# Shaping a nanobody to fit a thioredoxin

A cysteine from the redox motif typical of thioredoxins marks one edge of this binding site, which continues across a loop and a strand. The target is the thiol reductase thioredoxin from Niallia, and the binder is a 122-residue nanobody.

Target sequence: MKLVKFYQPSCIPCQSVENYLQDKGIIYDSVNVHESPGIASEYGVLGTPVTILLNNAGIEIQRSIGYRPEELEEMITHL

Starting nanobody: QVQLQESGGGSVQAGGSLKLSCAASGRIDSNFVFGWFRQAPGQDREFVATIFKNGGTYYADSVKGRFTISRDNAKNTGYLQMNSLKPEDTAVYYCAAMLLDDDGVYVGDIYWGQGTQVTVSS

A model of the two together, with the target as the first chain:
């Protein structure tokens, strides 16, 4: 199980997601959608923040749209 | 404040089709993303599909090729056409409206409908 955080610069709720994950000590990948629009498009990420839980085969299990700490809390229980 | 009302749920045999509707009312002059989510008993709510105001769409892998999301901006209504239904599609389907600001950032709360039951028999 792996988390991927999609974000953009100057995004307040994106910083909230980052602060939440860092406070919990979660290891995650980050994708800046302005720098990697192709990766964002592949996952259907047209707005930020979006946090995606992937299984070991790279298949999406869950996604959380916006800053929603209750959803993030539930997602990290699968890691 | 936005209110969502789903309709079109029901029972169908495997291989059948259903079309869900989600009518939005209230203050609708915002940039909303319509989404469909579903929840089977004892499972987490699962993402199904989204459609943006400009018509861009994204689907979960489990429904891709079988489900089509659409919207009518004049009626502030989202739709989910569900074809080739399978027993594993059985769930309560929820419409969601998610607000984007001008910079493409999701802001505020998600607005949820009350859900509509879809049951697919083998």
């Amino acid at each position: 199980m792996k988390l991927v955080k999609f974000y953009q610069p100057s995004c307040i709720p994106c910083q909230s997601v980052e602060n939440y994950l860092q406070d919990k000590g979660i290891i995650y990948d980050s994708v800046n959608v302005h720098e990697s629009p192709g990766i964002a498009s592949e996952y259907g990420v047209l707005g930020t923040p979006v946090t995606i839980l992937l299984n070991n085969a790279g298949i999406e299990i869950q996604r959380s749209i916006g800053y929603r700490p209750e959803e993030l809390e539930e997602m990290i229980t699968h890691l | 404040q936005v209110q969502l009302q789903e309709s079109g749920g029901g029972s169908v045999q495997a291989g059948g089709s259903l079309k869900l509707s989600c009518a939005a009312s209230g203050r609708i002059d915002s940039n909303f993303v319509f989404g469909w989510f579903r929840q089977a008993p004892g499972q987490d709510r699962e993402f199904v599909a989204t459609i943006f105001k400009n018509g861009g769409t994204y689907y979960a892998d489990s429904v891709k090729g079988r489900f089509t999301i659409s919207r009518d901006n004049a009626k502030n209504t989202g739709y989910l056409q569900m074809n080739s239904l399978k027993p594993e599609d059985t769930a309560v389907y929820y419409c969601a409206a998610m607000l984007l600001d001008d910079d493409g950032v999701y802001v505020g709360d998600i607005y949820w409908g009350q859900g509509t039951q879809v049951t697919v028999s083998s």

All structures and binding effects here come from computation, not measurement. Residues are numbered sequentially along each chain, without an antibody scheme.

Initially, the binder's CDR3 loop touches target Cys11, Pro13 and Ile65 and forms backbone hydrogen bonds with target Thr48. Its CDR2 loop meets the target around Gly44, Leu46 and Arg63. Every swap is in the binder, and each mutant is compared with the parent sequence, the best design so far.

## Mutant 1

Problem: What follows from swapping phenylalanine 52 to alanine in CDR2 and aspartate 109 to phenylalanine in CDR3?

Solution: Predicted binding is about unchanged, and the parent sequence stays. Ala52 only grazes target Leu46, where the ring rested, while Phe109 loses a faint contact with target Arg68. Neither original side chain seems essential.

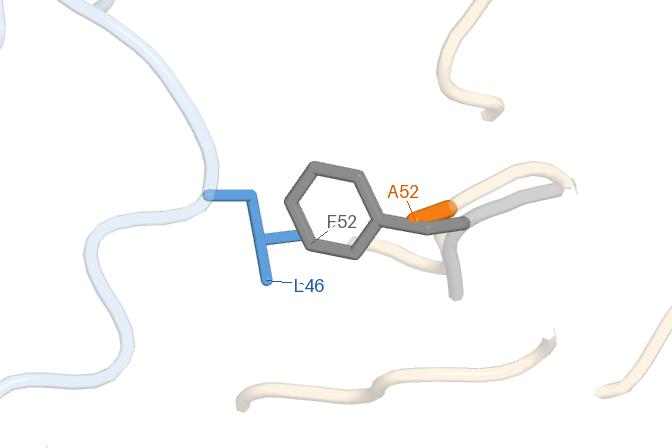
Phenylalanine 52 to alanine beside target Leu46, with the old side chain gray, the new one orange and the target blue. Dashes in these pictures mark polar contacts in a single prediction; a bond that most other predictions lack is treated as absent in the text.

## Mutant 2

Problem: How does the binder fare on swapping tyrosine 58 to aspartate in CDR2 and aspartate 109 to glutamine?

Solution: It is expected to be a much weaker binder. Tyr58 lay against target Tyr43, Gly44 and Arg63 and hydrogen-bonded to Glu60 and Arg63. The mutant cannot be placed reliably, so repulsion between Asp58 and target Glu60 is only a possibility.

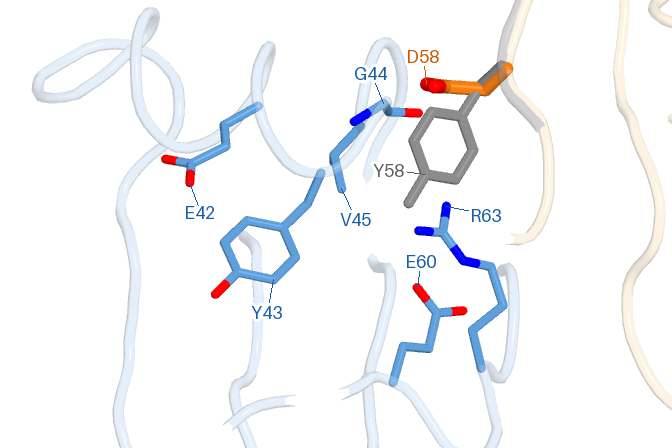
Tyrosine 58 to aspartate, laid onto the parent's pose near target Tyr43, Glu60 and Arg63.

## Mutant 3

Problem: Swap phenylalanine 52 to valine, tyrosine 58 to arginine and, in CDR3, aspartate 103 to glycine. What happens?

Solution: The predicted effect is negative. The old residues touched target Leu46, Arg63 and Gln8, respectively, but the new arrangement is uncertain. Arginine might repel target Arg63, and glycine might loosen CDR3.

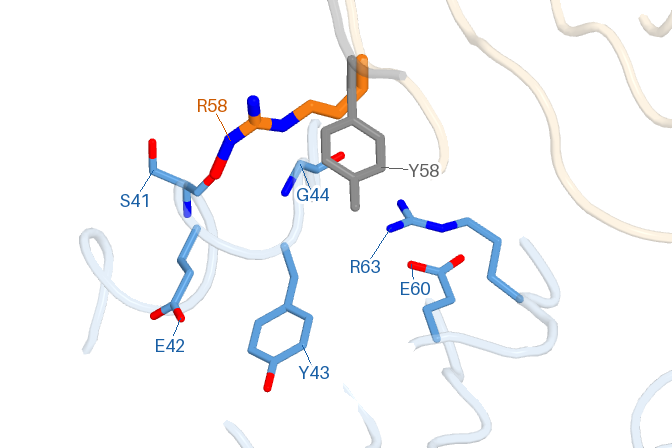
Tyrosine 58 to arginine near target Tyr43, Glu60 and Arg63.

## Mutant 4

Problem: What if tyrosine 58 to arginine accompanies two CDR3 swaps, aspartate 103 to serine and tyrosine 106 to leucine?

Solution: A much weaker binder is expected, with no dependable pose. Leucine removes a ring that covered target Gly47, Thr48 and Ile65, but the three swaps cannot be judged separately.

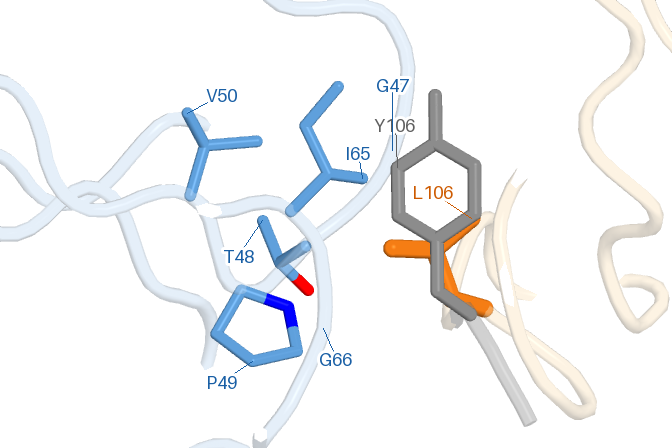
Tyrosine 106 to leucine near target Gly47, Thr48 and Ile65.

## Mutant 5

Problem: Consider threonine 50 to tyrosine and phenylalanine 52 to alanine in CDR2, with valine 105 to threonine in CDR3. What is the effect?

Solution: The predicted effect is positive, and all three swaps are carried forward. Thr50 had no steady partner, whereas Tyr50 reaches target Leu46 and Ile65 and hydrogen-bonds to Arg63 and the Gly44 backbone. Ala52 again only grazes target Leu46. Thr105 gives up target Cys11 but bonds to Gln8, as does the binder's Gly104 backbone. Filling space at position 50 plausibly helps, though no swap is isolated.

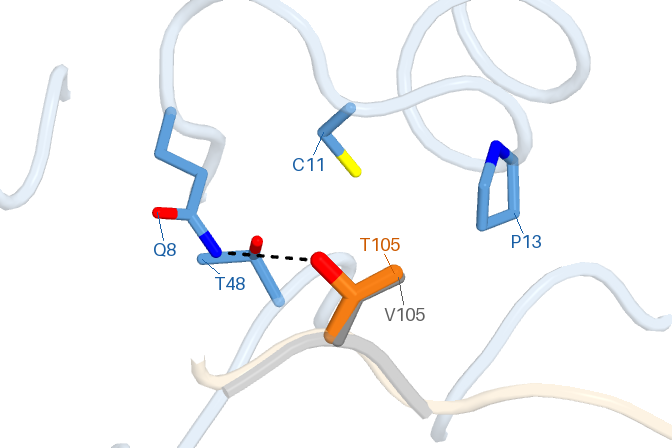
Valine 105 to threonine near target Gln8, Cys11 and Pro13.

## Mutant 6

Problem: What comes of tyrosine 50 to leucine with methionine 98 to alanine in CDR3?

Solution: The predicted effect is neutral, so the parent sequence stands. Leu50 retains target Leu46 without tyrosine's hydrogen bonds, and Ala98 scarcely reaches target Ile65. Binder Ile110 now meets that isoleucine, perhaps compensating.

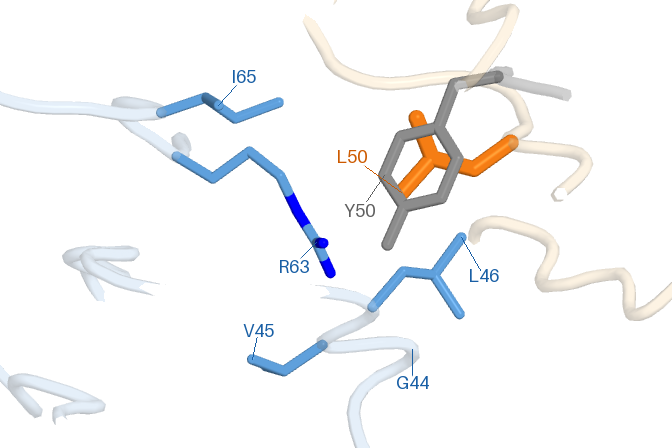
Tyrosine 50 to leucine near target Leu46, Arg63 and Ile65.

## Mutant 7

Problem: How does binding respond to swapping tyrosine 58 to alanine and tyrosine 106 to phenylalanine?

Solution: This mutant is expected to be a stronger binder and becomes the parent sequence. Ala58 touches only target Gly44. Phe106 keeps target Gly47, Thr48 and Ile65 and the backbone bond, but loses Val50. These contacts do not explain the gain, though they suggest that the ring at 58 and the hydroxyl at 106 are dispensable.

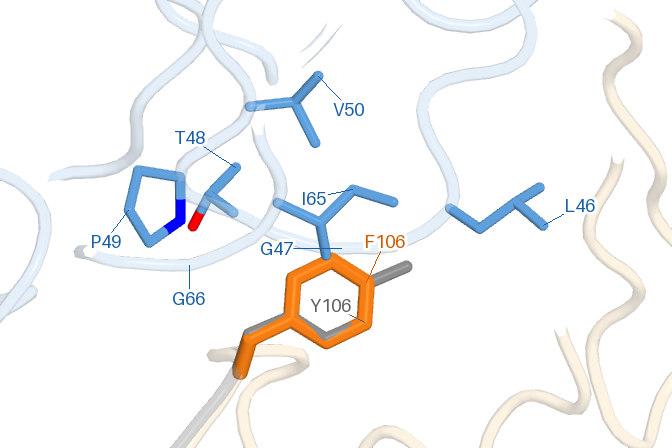
Tyrosine 106 to phenylalanine near target Thr48, Val50 and Ile65.

## Mutant 8

Problem: Swap tyrosine 50 to isoleucine and threonine 105 to glycine. What results?

Solution: The predicted effect is strongly negative. Ile50 keeps only target Leu46, while Gly105 loses the bond to target Gln8 and the contact with Pro13. Thinning two patches at once may account for the drop.

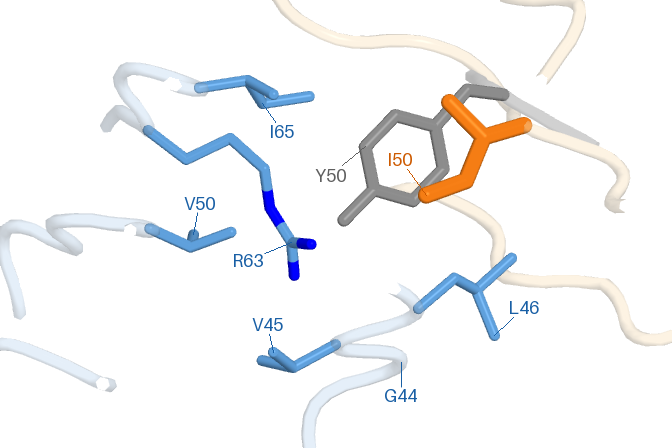
Tyrosine 50 to isoleucine near target Leu46, Arg63 and Ile65.

## Mutant 9

Problem: What about tyrosine 50 to glutamine and threonine 57 to tryptophan, both in CDR2?

Solution: A far weaker binder is expected. Gln50 preserves the contacts with target Gly44 and Leu46 but loses Ile65 and Arg63. Trp57, like the threonine, merely brushes the target. Polar glutamine may cover this hydrophobic patch poorly.

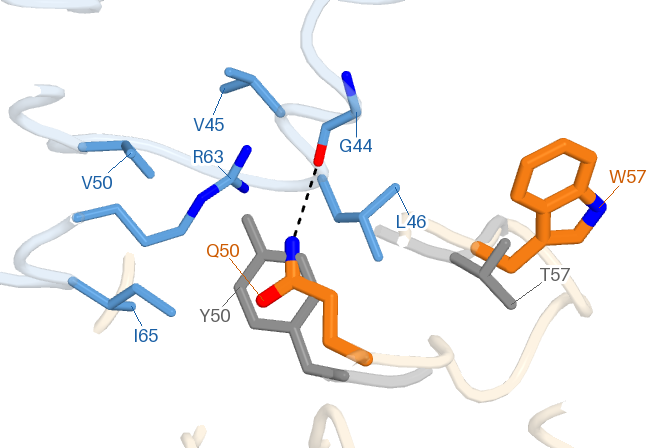
Tyrosine 50 to glutamine and threonine 57 to tryptophan near target Gly44, Leu46 and Ile65.

## Mutant 10

Problem: What happens on swapping aspartate 103 to glutamate and phenylalanine 106 to valine?

Solution: The predicted effect is large and negative. Both positions keep their backbone bonds, and Val106 exchanges target Gly47 for Gly66. Binder Leu100 and Ile110 pick up target Gly47 and Ile65, respectively, but perhaps cannot replace a broad, flat ring.

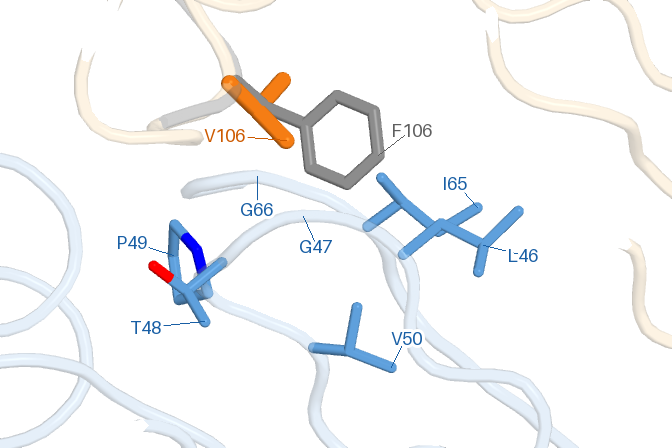
Phenylalanine 106 to valine near target Gly47, Thr48, Ile65 and Gly66.

## Mutant 11

Problem: How does tyrosine 50 to phenylalanine fare alongside methionine 98 to alanine?

Solution: The pair is expected to make a weaker binder. Phe50 holds only target Ile65, losing Leu46 and the hydrogen bonds, and Ala98 has no steady contact. Mutant 6 tolerated Ala98 and a missing hydroxyl, so leaving target Leu46 may matter, although the parent sequences differ.

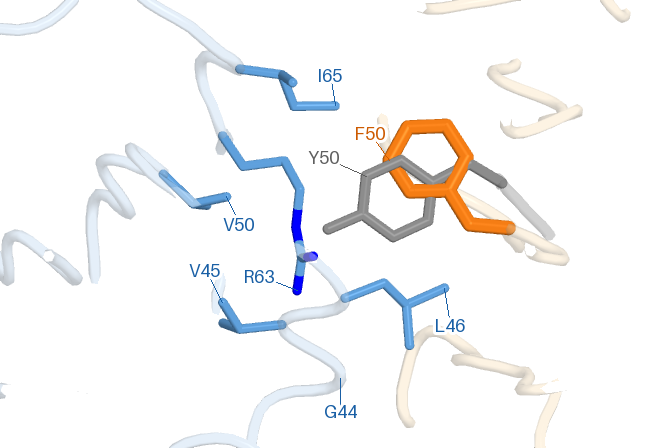
Tyrosine 50 to phenylalanine near target Gly44, Leu46 and Ile65.

## Mutant 12

Problem: Within CDR3, swap methionine 98 to phenylalanine and isoleucine 110 to threonine. What changes?

Solution: A stronger binder is expected, and both swaps join the parent sequence. Phe98 rests on target Ile65, as methionine did. Thr110 turns packing against target Arg68 into a hydrogen bond, and the binder's Gly108 backbone adds another. Binder Asp44 also settles against target Gln62. The rigid ring, the polar partner for arginine, or both may help.

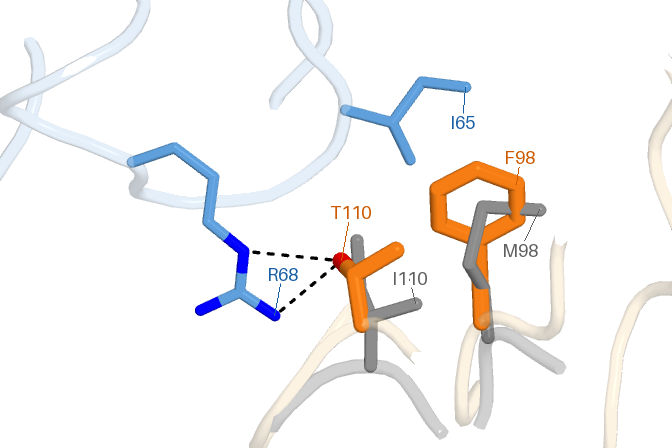
Isoleucine 110 to threonine and methionine 98 to phenylalanine near target Ile65 and Arg68.

## Mutant 13

Problem: What follows from leucine 100 to tyrosine and phenylalanine 106 to isoleucine, both in CDR3?

Solution: The predicted effect is sharply negative. Tyr100 loses leucine's glancing contacts. Ile106 keeps its backbone bond but trades target Val50 for Gly66, and binder Gly104 releases target Gln8. Hydrophobicity alone seems insufficient at 106.

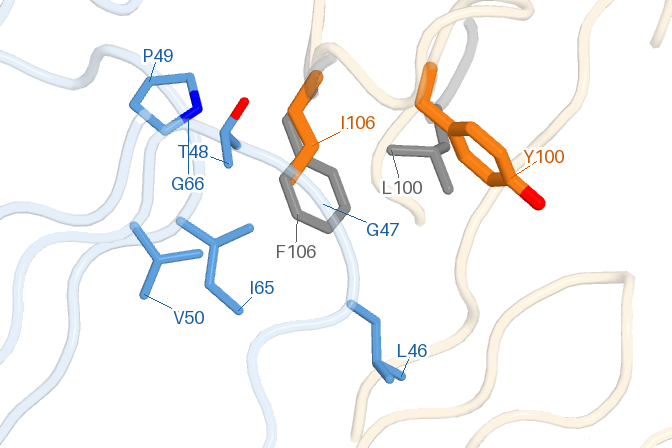
Phenylalanine 106 to isoleucine and leucine 100 to tyrosine near target Gly47, Val50 and Ile65.

## Mutant 14

Problem: What is the effect of alanine 58 to valine with phenylalanine 106 to leucine?

Solution: This is expected to be a much weaker binder. Ala58 sat against target Gly44, and Phe106 spanned target Gly47, Thr48, Val50 and Ile65. The new contacts are uncertain, but every mutant lacking a ring at 106 has fared badly, which points toward that swap.

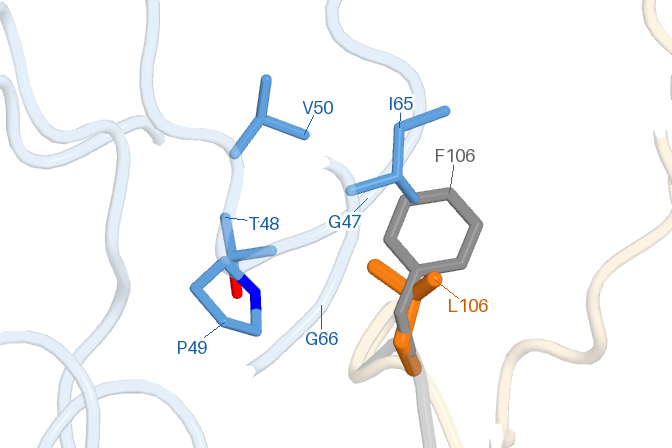
Phenylalanine 106 to leucine near target Thr48, Val50 and Ile65.

## Mutant 15

Problem: Swap tyrosine 50 to leucine and threonine 105 to valine. How does the mutant compare?

Solution: The predicted effect is positive, and both swaps are kept. Leu50 covers target Leu46 and Ile65 without tyrosine's hydrogen bonds. Val105 lies against target Gln8, Cys11 and Pro13, though binder positions 104 and 105 stop bonding to that glutamine. Binder Arg45 gains a salt bridge to target Glu71. Nonpolar fit and this bridge may outweigh the lost bonds, which must compete with water.

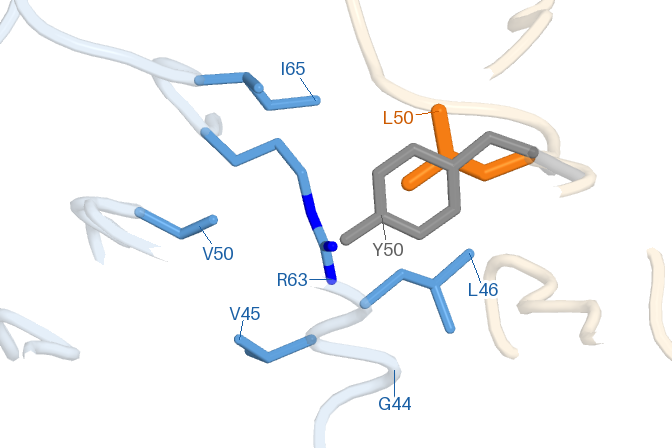
Tyrosine 50 to leucine near target Gly44, Leu46 and Ile65.

## Mutant 16

Problem: What comes of leucine 100 to isoleucine and glycine 104 to isoleucine in CDR3?

Solution: Predicted binding stays about level, and the parent sequence is retained. Ile100 still skims target Leu46 and Gly47. Ile104 keeps the backbone bond to target Thr48 and adds one to Gln8, perhaps offset by the loss of the salt bridge to target Glu71.

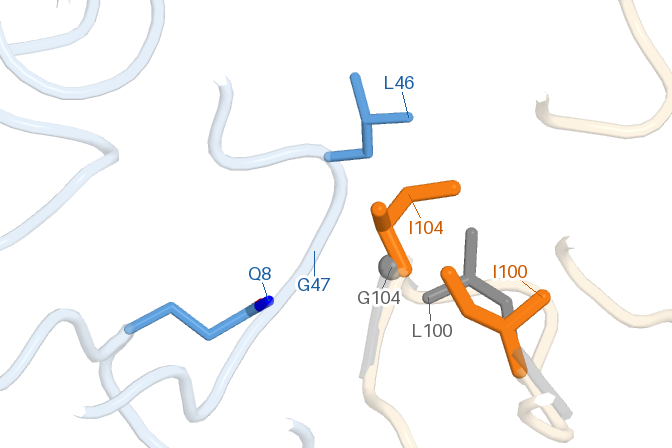
Glycine 104 to isoleucine and leucine 100 to isoleucine near target Gln8, Leu46 and Gly47.

## Mutant 17

Problem: How does binding respond to leucine 50 to threonine with valine 105 to serine?

Solution: A weaker binder is expected. Thr50 hardly reaches target Leu46 and Ile65, while Ser105 bonds to target Gln8 but leaves Cys11 and Pro13. The new hydrogen bond apparently cannot repay the lost packing.

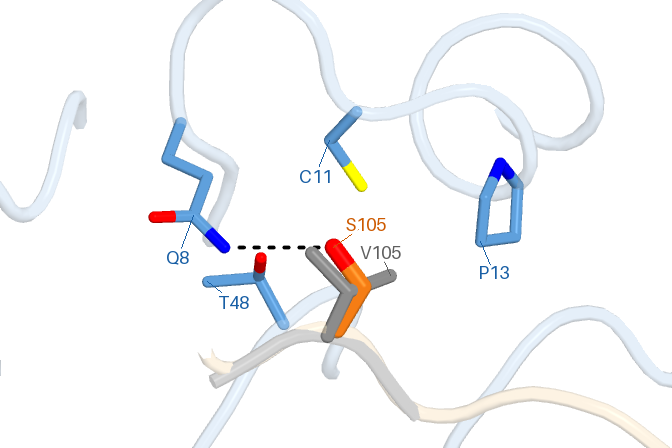
Valine 105 to serine near target Gln8, Cys11 and Pro13.

## Mutant 18

Problem: What happens with phenylalanine 106 to tyrosine and glycine 108 to arginine in CDR3?

Solution: The predicted effect is strongly negative. The binder shifts: Tyr106 leaves its patch for target Cys11, and Arg108 loses the backbone bond to target Arg68. Binder Val107 takes over the pairing with target Thr48 from positions 104 and 106, while binder Asp103 and Val105 release target Gln8 and Cys11. Tyrosine fitted at 106 earlier, so arginine's bulk or charge is the likelier cause.

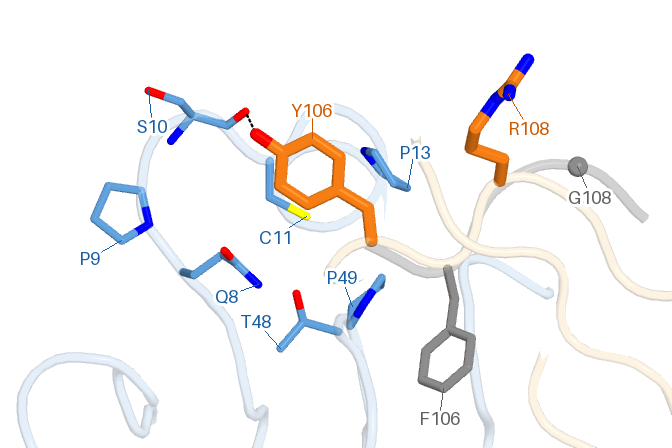
Phenylalanine 106 to tyrosine and glycine 108 to arginine, with target Gln8, Cys11 and Thr48.

## What this target wants

Mutant 15 is the best design overall and is expected to be a far stronger binder than the start, with a confidently modelled interface. It differs from the start by Leu50, Ala52, Ala58, Phe98, Phe106 and Thr110.

Final nanobody: QVQLQESGGGSVQAGGSLKLSCAASGRIDSNFVFGWFRQAPGQDREFVALIAKNGGTAYADSVKGRFTISRDNAKNTGYLQMNSLKPEDTAVYYCAAFLLDDDGVFVGDTYWGQGTQVTVSS

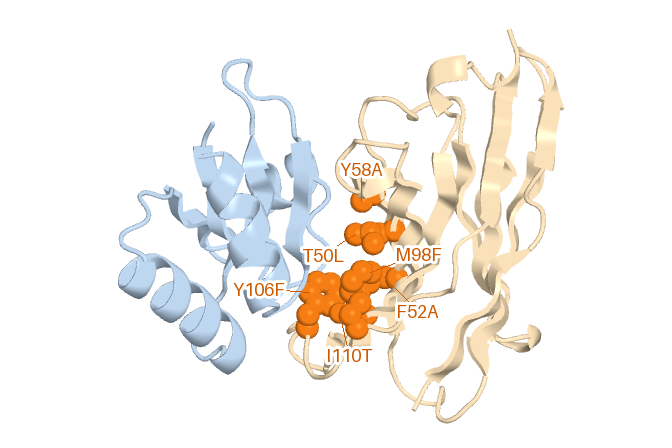
The final complex, with the target pale blue, the binder pale orange and side chains that differ from the start as orange spheres.

Because swaps always came in groups, single-position preferences are inferences. The predictions favor nonpolar cover over target Leu46, Val50 and Ile65, supplied by a phenylalanine ring at binder position 106 together with Leu50 and Phe98. Tyrosine also serves at 50. Valine at 105 suits target Cys11 and Pro13, and alanine suffices at 52 and 58.

Around this core, they favor backbone bonds from binder positions 104 and 106 to target Thr48, and from 103 to target Gln8. Binder Thr110 and the Gly108 backbone give target Arg68 polar partners. In the binder's framework, Asp44 bonds to target Gln62 and His78, and Arg45 pairs with target Glu71.

The predictions argue against aliphatic side chains at binder position 106, charged ones at 58, arginine at 108, and shrinking positions 50 and 105 together.